# Side-chain replacements in a minibinder for an AsnC-type domain

The target is a bacterial HTH asnC-type domain-containing protein, and the sequence used here may be only one domain of it.

Target sequence: MKMDAIDLKILAELQNDGKLSNVELADRVGLSPSPCLTRVRSLEDTGCPSSKILEQLSALSNGESGSSLV

The binder is an 88-residue minibinder.

Starting design: SLKAVLRLLQKMLKSGKPITERGHHALLMLMLMGLKEVRGPDPDIAKLAKRNRSMLRRMARKASGAQKEYLRDIIRANSIIIKKMENQ

The two are predicted to dock like this:
Amino acid sequence: MKMDAIDLKILAELQNDGKLSNVELADRVGLSPSPCLTRVRSLEDTGCPSSKILEQLSALSNGESGSSLV
Amino acid sequence: SLKAVLRLLQKMLKSGKPITERGHHALLMLMLMGLKEVRGPDPDIAKLAKRNRSMLRRMARKASGAQKEYLRDIIRANSIIIKKMENQ
């Protein structure tokens, strides 16, 4: 999954006004409603708590790449 | 890129605005995505993350409630990134 300039805009807008509806947010970042709603929900409301995100970060940092085949 | 996420975080911290719940989650997700894209250690990324962590620690000492928790989470994320970017 690749990070895009739109993702950075989404972060900036969510930090600026955390109460924006997803439709309002889509409008502000210049996306059509349907694809924007999917992207925003993936970034902000996955049902994944922050502790789980931090666990995934930690796993990546510990070098859990495939060592058997490269 | 992870560097761009860390520069945006620096800008957010310098603004002095409280971190929103939605902003906090989006930030952590983008840091995870950015770390997945990194091709190896990068001292510039580590330096940015260290600068952000220093500011975050000062802010967390003065914060309470949800703000303190958001700042602590972001501190942990920056510490993980620093460790990865400095290790060779």

The site is mostly helical. Target M3, L8, L11 and L14 form a nonpolar patch beside Q15. Target L43 lies next to the acidic E44 and D45, and a further stretch runs from S50 to S61. Binder helix 1 meets the first patch, helix 4 follows the far stretch, and helix 2 spans the site.

All structures and outcomes here are computed predictions, and none has been tested experimentally. Every replacement is made in the binder and compared with the running best, which at first is the starting design.

## Helix 2 and its flanks

Trial 1. In this binder, K17→R, L30→W, M33→E and D73→E together reduce predicted binding. The variant has no reliably placed complex, so its contacts cannot be read. Beforehand, binder L30 sits against target M3, D7, L11 and L43, and binder M33 against target M3. A bulky ring and a charge may both fit poorly in this largely nonpolar area. Binder K17 and D73 also start with hydrogen bonds to target N16 and S50, so the cause remains open. The starting design stays.

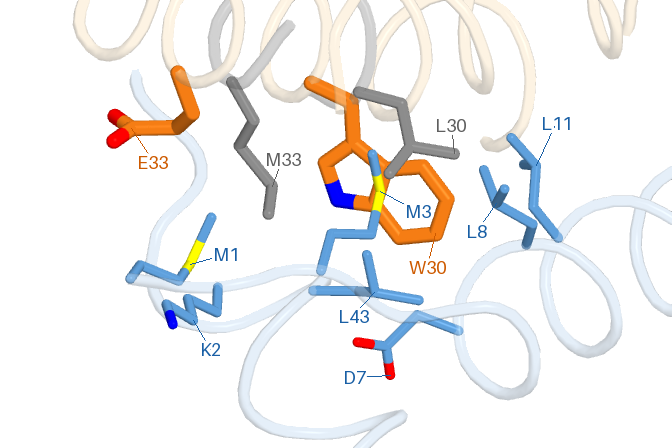
Binder L30→W and M33→E near target M3, D7, L11 and L43, with old side chains in gray, new ones in orange and target residues in blue. The close-ups each come from a single predicted structure, whose polar contacts are dashed; some don't hold up in repeat predictions, and the text doesn't count them.

Trial 2. The computed outcome of S1→G, R7→E, G23→A and R76→E is a more stable complex with the target. In helix 2, binder G23 only grazes the target, whereas A23 rests against target L14 and Q15. Alanine adds a methyl group and favors a helix more than glycine does, which may account for the gain. Binder positions 1 and 7 make little or no contact, and position 76 stays on target L54. Binder K17 loses its hydrogen bond to target N16. All four replacements are carried forward.

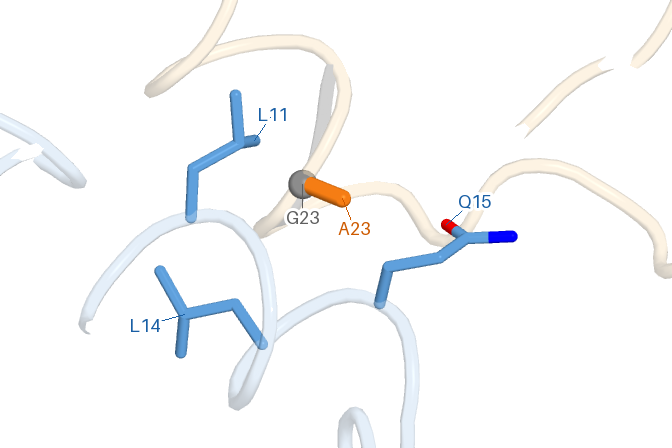
Binder G23→A beside target L11, L14 and Q15.

Trial 3. The L27→F, E76→Q variant is predicted to bind the target less tightly than the running best. Binder position 27 still meets target L11, position 76 still meets target L54, and binder M12 even gains contact with target A12. The contacts do not explain the loss, and neither replacement is kept.

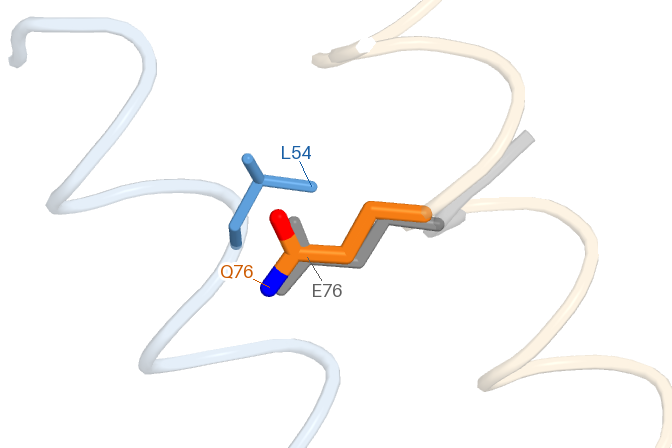
Binder E76→Q beside target L54.

Trial 4. Assessed for binding to the target, the H24→F, A26→V variant is expected to bind more strongly than the running best. Binder H24 only brushes target S50, while F24 settles against it. Binder V26 keeps the alanine's contact with target L43 and also reaches L11. Both replacements plausibly fill spare room with nonpolar surface, though their shares cannot be separated. The gain comes even as binder H25 loses contact with target I53 and its hydrogen bonds to the backbone of target L43 and C48. The pair joins the running best.

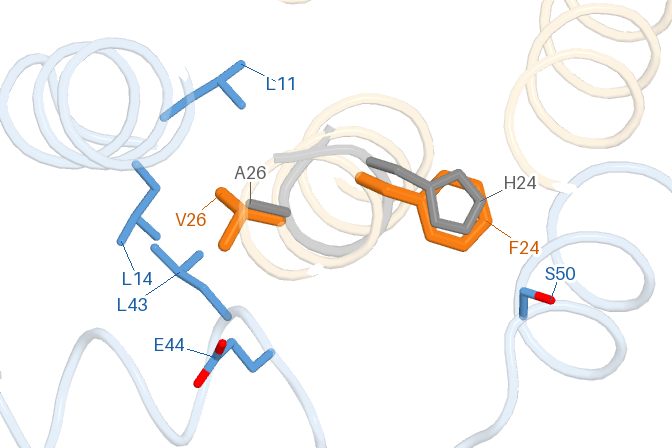
Binder H24→F and A26→V with target L11, L14, L43, E44 and S50.

## The middle and end of helix 2

Trial 5. When L8→I, M29→E, L32→E and M33→I are introduced into the running best, predicted binding is weakened. Binder L32 lies across target I53, Q56 and L57, but E32 retains only Q56, as might be expected of a carboxylate facing hydrocarbon. Binder E29 keeps target L43 but loses D45, whose like charge may repel it. In helix 1, binder I8 loses target A12, while binder I33 preserves the methionine's contacts. The set is dropped.

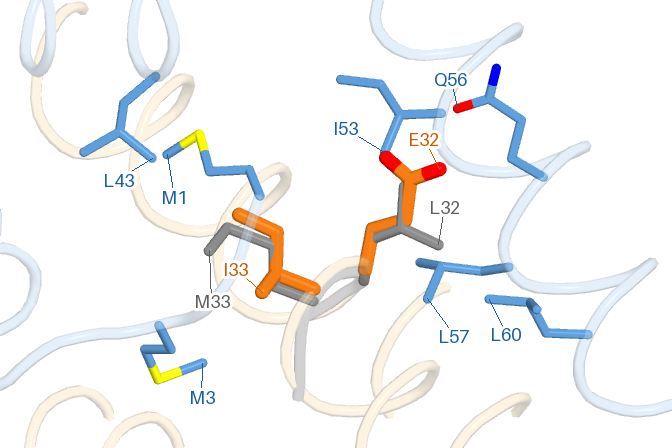
Binder L32→E and M33→I with target M1, M3, I53, Q56 and L57.

Trial 6. Next to the running best, the variant with L28→A, L32→A, M33→H and E76→Q is predicted to bind far worse. Binder A28 keeps target I53 but loses S50, and binder A32 reaches only target L57. Binder H33 hardly meets target M1 and M3, where methionine sits snugly. Position 76 remains on target L54. The likely cost is the loss of nonpolar contact along much of helix 2, and nothing is carried forward.

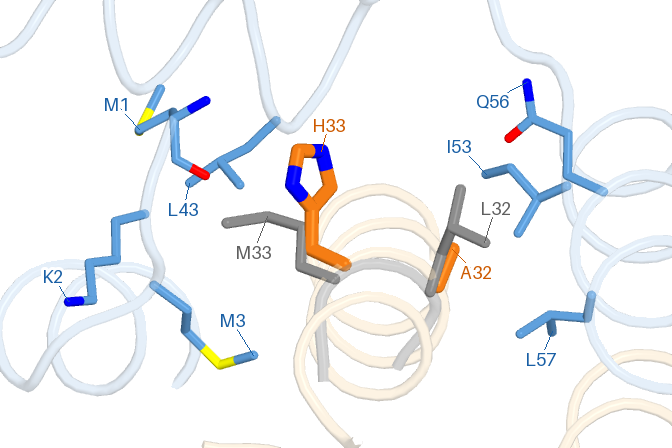
Binder L32→A and M33→H with target M1, M3, I53, Q56 and L57.

Trial 7. In this binder, L8→M, L30→I, M33→L and L35→T make essentially no difference to predicted binding. Binder M8 covers target L8, L11 and A12, as leucine does. Binder L33 stays on target M1 and M3, and binder T35 on target L57 and L60. Binder I30 gives up target M3 but holds D7 and L11. These mostly conservative changes appear tolerated as a group, and the running best stands.

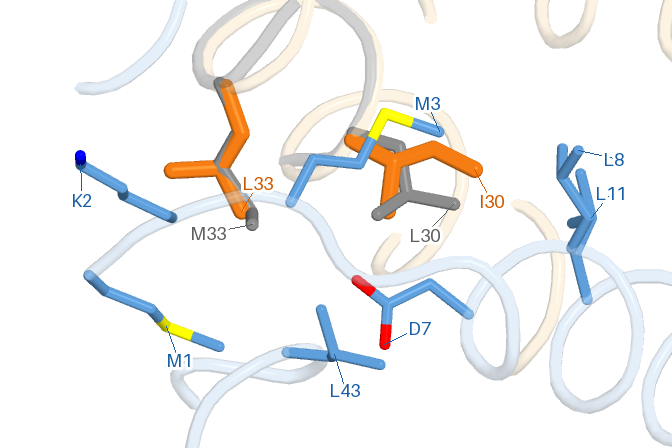
Binder L30→I and M33→L near target M1, M3, D7 and L11.

Trial 8. In the model, L30→F with K36→E destabilizes the complex with the target. Binder F30 keeps the leucine's partners and extends to target C36. Nearby, binder V26 shifts from target L43 toward L14 and V40, suggesting that the ring is accommodated by disturbing the surrounding fit. Binder E36 still lies on target L60, but its reversed charge could also matter. Both replacements are discarded.

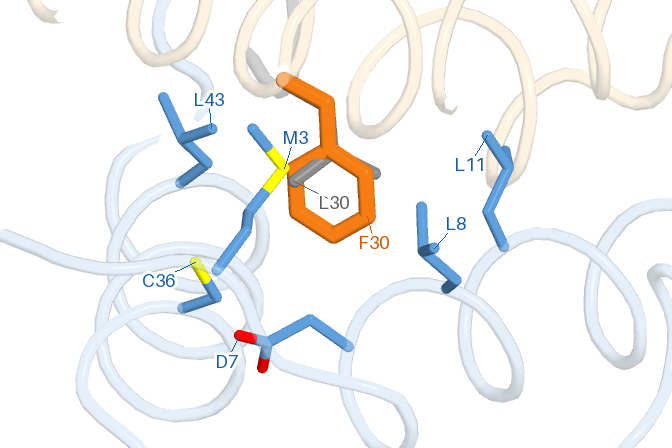
Binder L30→F among target M3, D7, L11, C36 and L43.

Trial 9. The L27→Y, E37→M variant binds less tightly than the running best, according to the prediction. Binder Y27 meets target L11 just as leucine does. Binder E37 accepts a hydrogen bond from the backbone of target M3, whereas M37 finds no lasting partner. That missing bond is a plausible cause, although the ring at position 27 may contribute. Binder K17 regains its bond to target N16, but the variant is not kept.

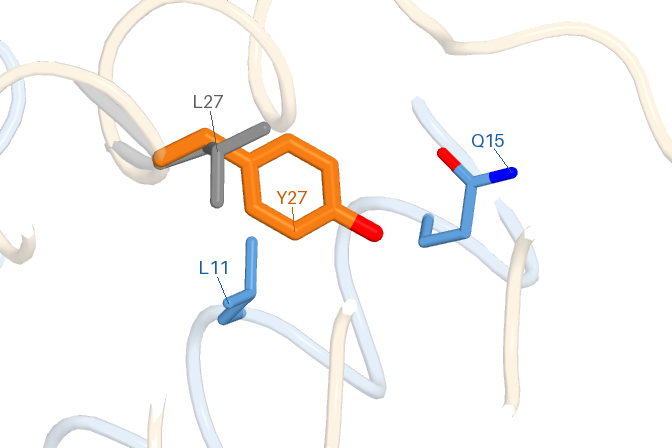
Binder L27→Y beside target L11 and Q15.

Trial 10. For the K36→R, K84→A variant, computed binding to the target is stronger than for the running best. Binder R36 keeps the lysine's contact with target L60 and adds a hydrogen bond to target Q56. Arginine suits this spot, with a hydrocarbon stem for the leucine and a polar tip for the amide. In helix 4, binder A84 still touches target S61, while binder L28 loses target I53. The new bond may explain the gain, though it is not tested alone. Both replacements are carried forward.

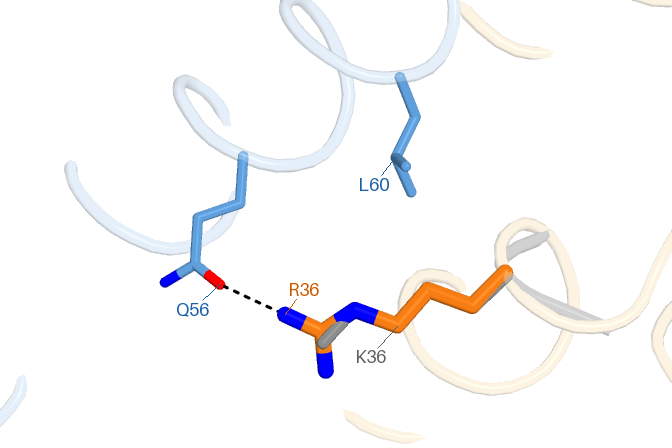
Binder K36→R beside target Q56 and L60.

Trial 11. When L30→F and L32→M enter the running best, predicted binding is greatly weakened. Binder F30 again reaches target C36, and binder V26 again trades target L43 for L14 and V40. The repeat points to the ring as the source of that shift. Binder M32 holds target I53 and Q56 but lets go of L57 and L60, so both nonpolar patches are disturbed. Neither replacement stays.

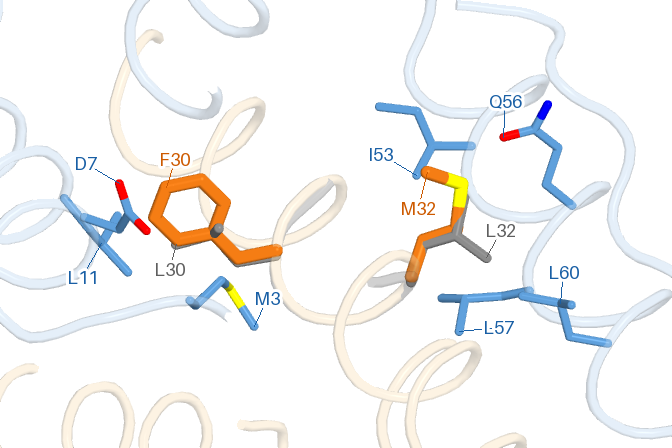
Binder L30→F and L32→M with target M3, D7, L11, I53, Q56, L57 and L60.

## Helix 2 with helices 1 and 4

Trial 12. Next to the running best, the M29→K, K83→V variant is expected to bind better. Binder M29 touches target L43 and D45. Binder K29 preserves the L43 contact and forms a salt bridge with D45, so it matches both the nonpolar and the acidic neighbor. Binder V26 also gains target E44. Position 83 in helix 4 is marginal to the interface before and after, making the salt bridge the likelier explanation. Both replacements enter the running best.

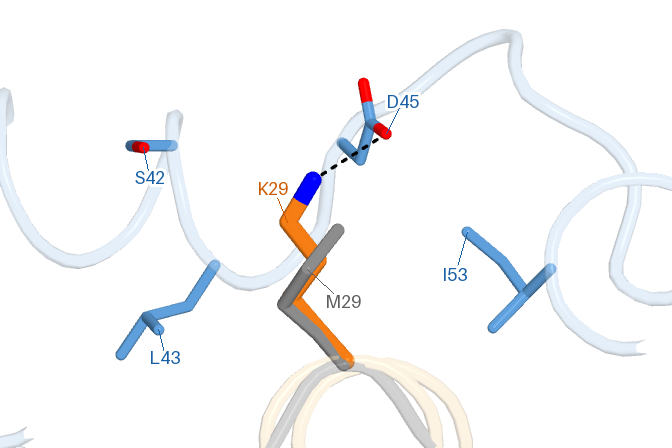
Binder M29→K with target S42, L43, D45 and I53.

Trial 13. In this binder, L32→M and E76→Y lower predicted binding. This time binder M32 lies toward target L57 and L60, giving up I53 and Q56. Across its two trials, the flexible methionine covers one end of the patch or the other, while branched leucine spans I53 to L57. Binder Y76 stays on target L54, and its part in the loss is unclear. The running best is unchanged.

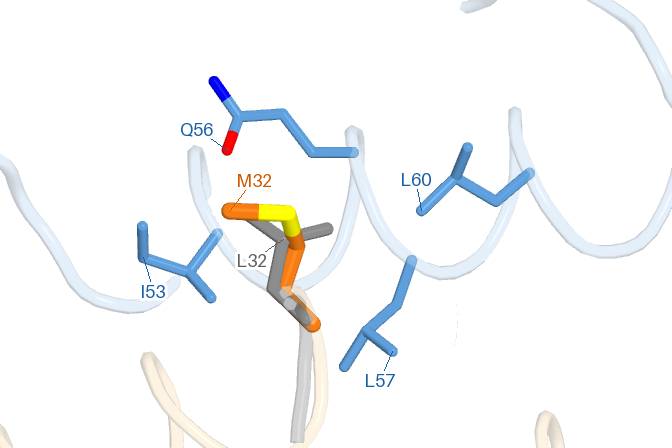
Binder L32→M beside target I53, Q56, L57 and L60.

Trial 14. The modelled outcome of L8→I, H25→N, K29→A and E37→K is a less stable complex. Binder I8 again misses target A12. Binder A29 touches target L43 and T46 but cannot form the salt bridge, and binder K37 loses the hydrogen bond to the backbone of target M3. Position 25 remains peripheral. Any of these lost interactions could contribute, and the set is rejected.

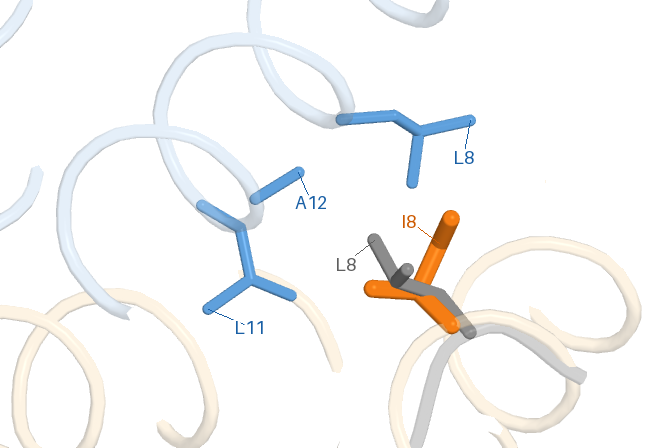
Binder L8→I beside target L8, L11 and A12.

Trial 15. The L35→M, E76→K variant is predicted to bind about as tightly as the running best. Binder M35 keeps target L57 and L60 and extends to S61. Binder K76 lies on target L54 despite the charge reversal, which suggests that a negative charge is not essential there. The running best keeps L35 and E76.

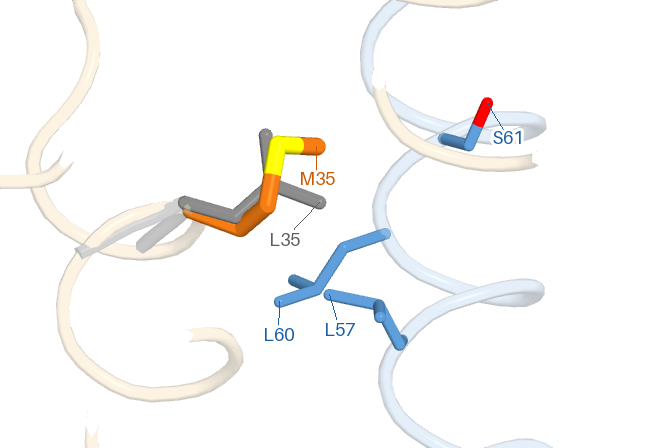
Binder L35→M beside target L57, L60 and S61.

Trial 16. Assessed for binding, the variant with L27→Y, L30→F, R36→Q and V83→I is computed to bind far less strongly than the running best. Binder Y27 stays on target L11, while binder F30 adds target L8 and L43. Meanwhile binder M12 loses target L11 and binder K29 loses target L43, consistent with the rings crowding their neighbors. Binder Q36 keeps target L60 but lacks the hydrogen bond to Q56, and binder I83 makes no lasting contact. None is retained.

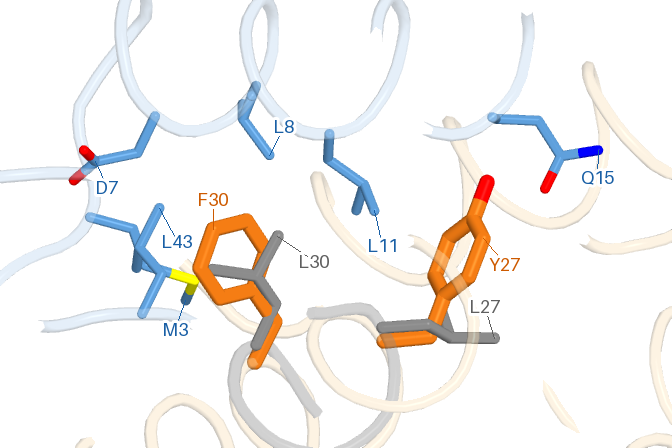
Binder L27→Y and L30→F with target M3, D7, L8, L11, Q15 and L43.

Trial 17. When K29→L, R36→H, E37→G and A77→G are introduced, predicted binding is sharply weakened. Binder L29 and H36 still meet target L43 and L60, respectively, but the salt bridge to D45 and the hydrogen bond to Q56 are gone. Binder G37 loses the bond to target M3. Position 77 remains at the fringe, though the new glycines may loosen their helices. Gains elsewhere, including a hydrogen bond from binder R22 to target N22, apparently do not compensate. The running best stands.

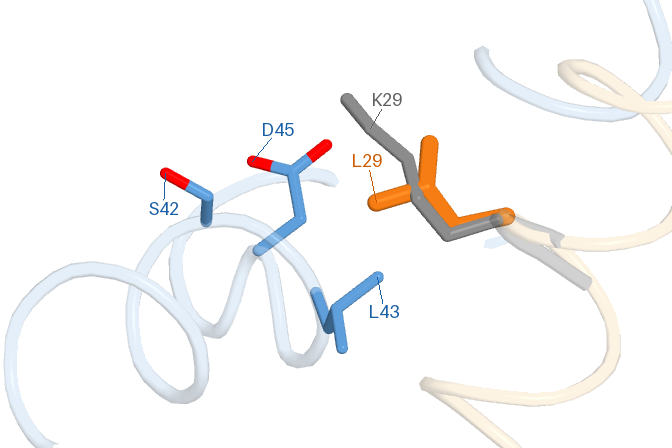
Binder K29→L beside target S42, L43 and D45.

## The loop leading into helix 2

Trial 18. Next to the running best, the K17→M, A23→S variant is predicted to bind worse. Binder position 17 only skims target Q15 and N16 with either residue. Binder S23 adds contact with target L14 and a hydrogen bond to Q15, but binder T20 loses its backbone hydrogen bond to that same glutamine. The serine may be competing with an existing bond, leaving no net benefit. Neither replacement is kept.

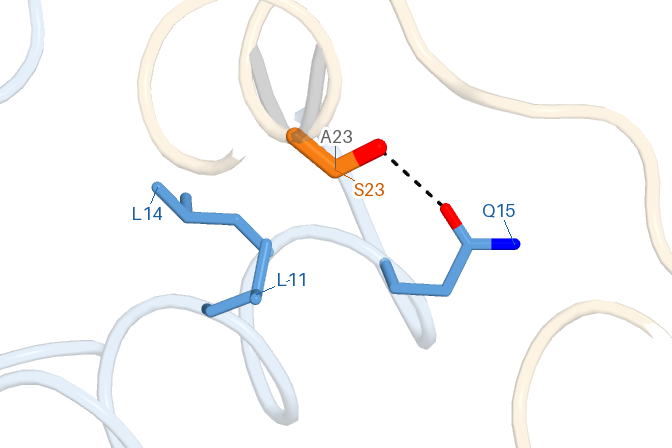
Binder A23→S beside target L11, L14 and Q15.

## What the target favors

The overall best is the design from trial 12, predicted to bind far better than the start and with a confidently modelled interface. It carries S1→G, R7→E, G23→A, H24→F, A26→V, M29→K, K36→R, R76→E, K83→V and K84→A.

Final design: GLKAVLELLQKMLKSGKPITERAFHVLLKLMLMGLREVRGPDPDIAKLAKRNRSMLRRMARKASGAQKEYLRDIIEANSIIIVAMENQ

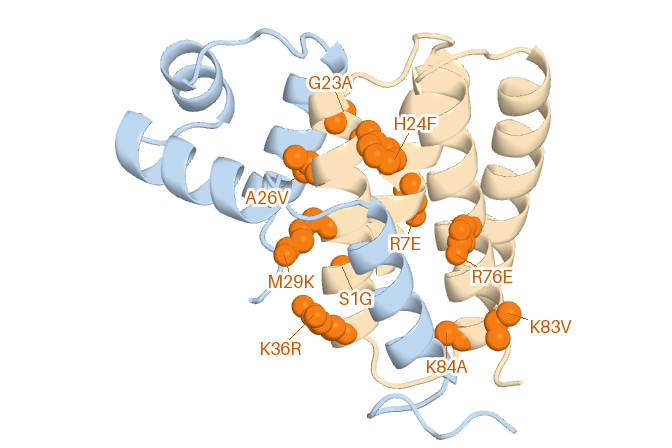
The whole final complex, with the target in pale blue, the binder in pale orange and side chains that differ from the start as orange spheres.

Since every trial combines replacements, preferences at single positions are inferences. Helix 2 carries most of the interface, and the predictions favor a close nonpolar fit along it. That means binder A23 against target Q15, F24 against S50, and V26 between L11 and L43. They favor medium aliphatic side chains at binder positions 27, 30 and 33, and leucine at 32 across target I53, Q56 and L57. In helix 1, leucine or methionine at position 8 reaches target A12, which isoleucine misses. Position 35 appears more forgiving.

Around this core, the predictions favor polar groups with specific partners: binder K29 for target D45, R36 for Q56, and E37 for the backbone of M3. The best design also retains the hydrogen bonds from binder P18 and T20 to target Q15, the salt bridge from binder R22 to target E44, and the helix 4 contacts of D73 and I80 along target S50 to S61.

The predictions argue against aromatic rings at binder positions 27 and 30, charged or polar residues at 32 and 33, shortening L32, and removing the polar groups at 29, 36 and 37. They favor an added contact most when the neighboring fit survives it.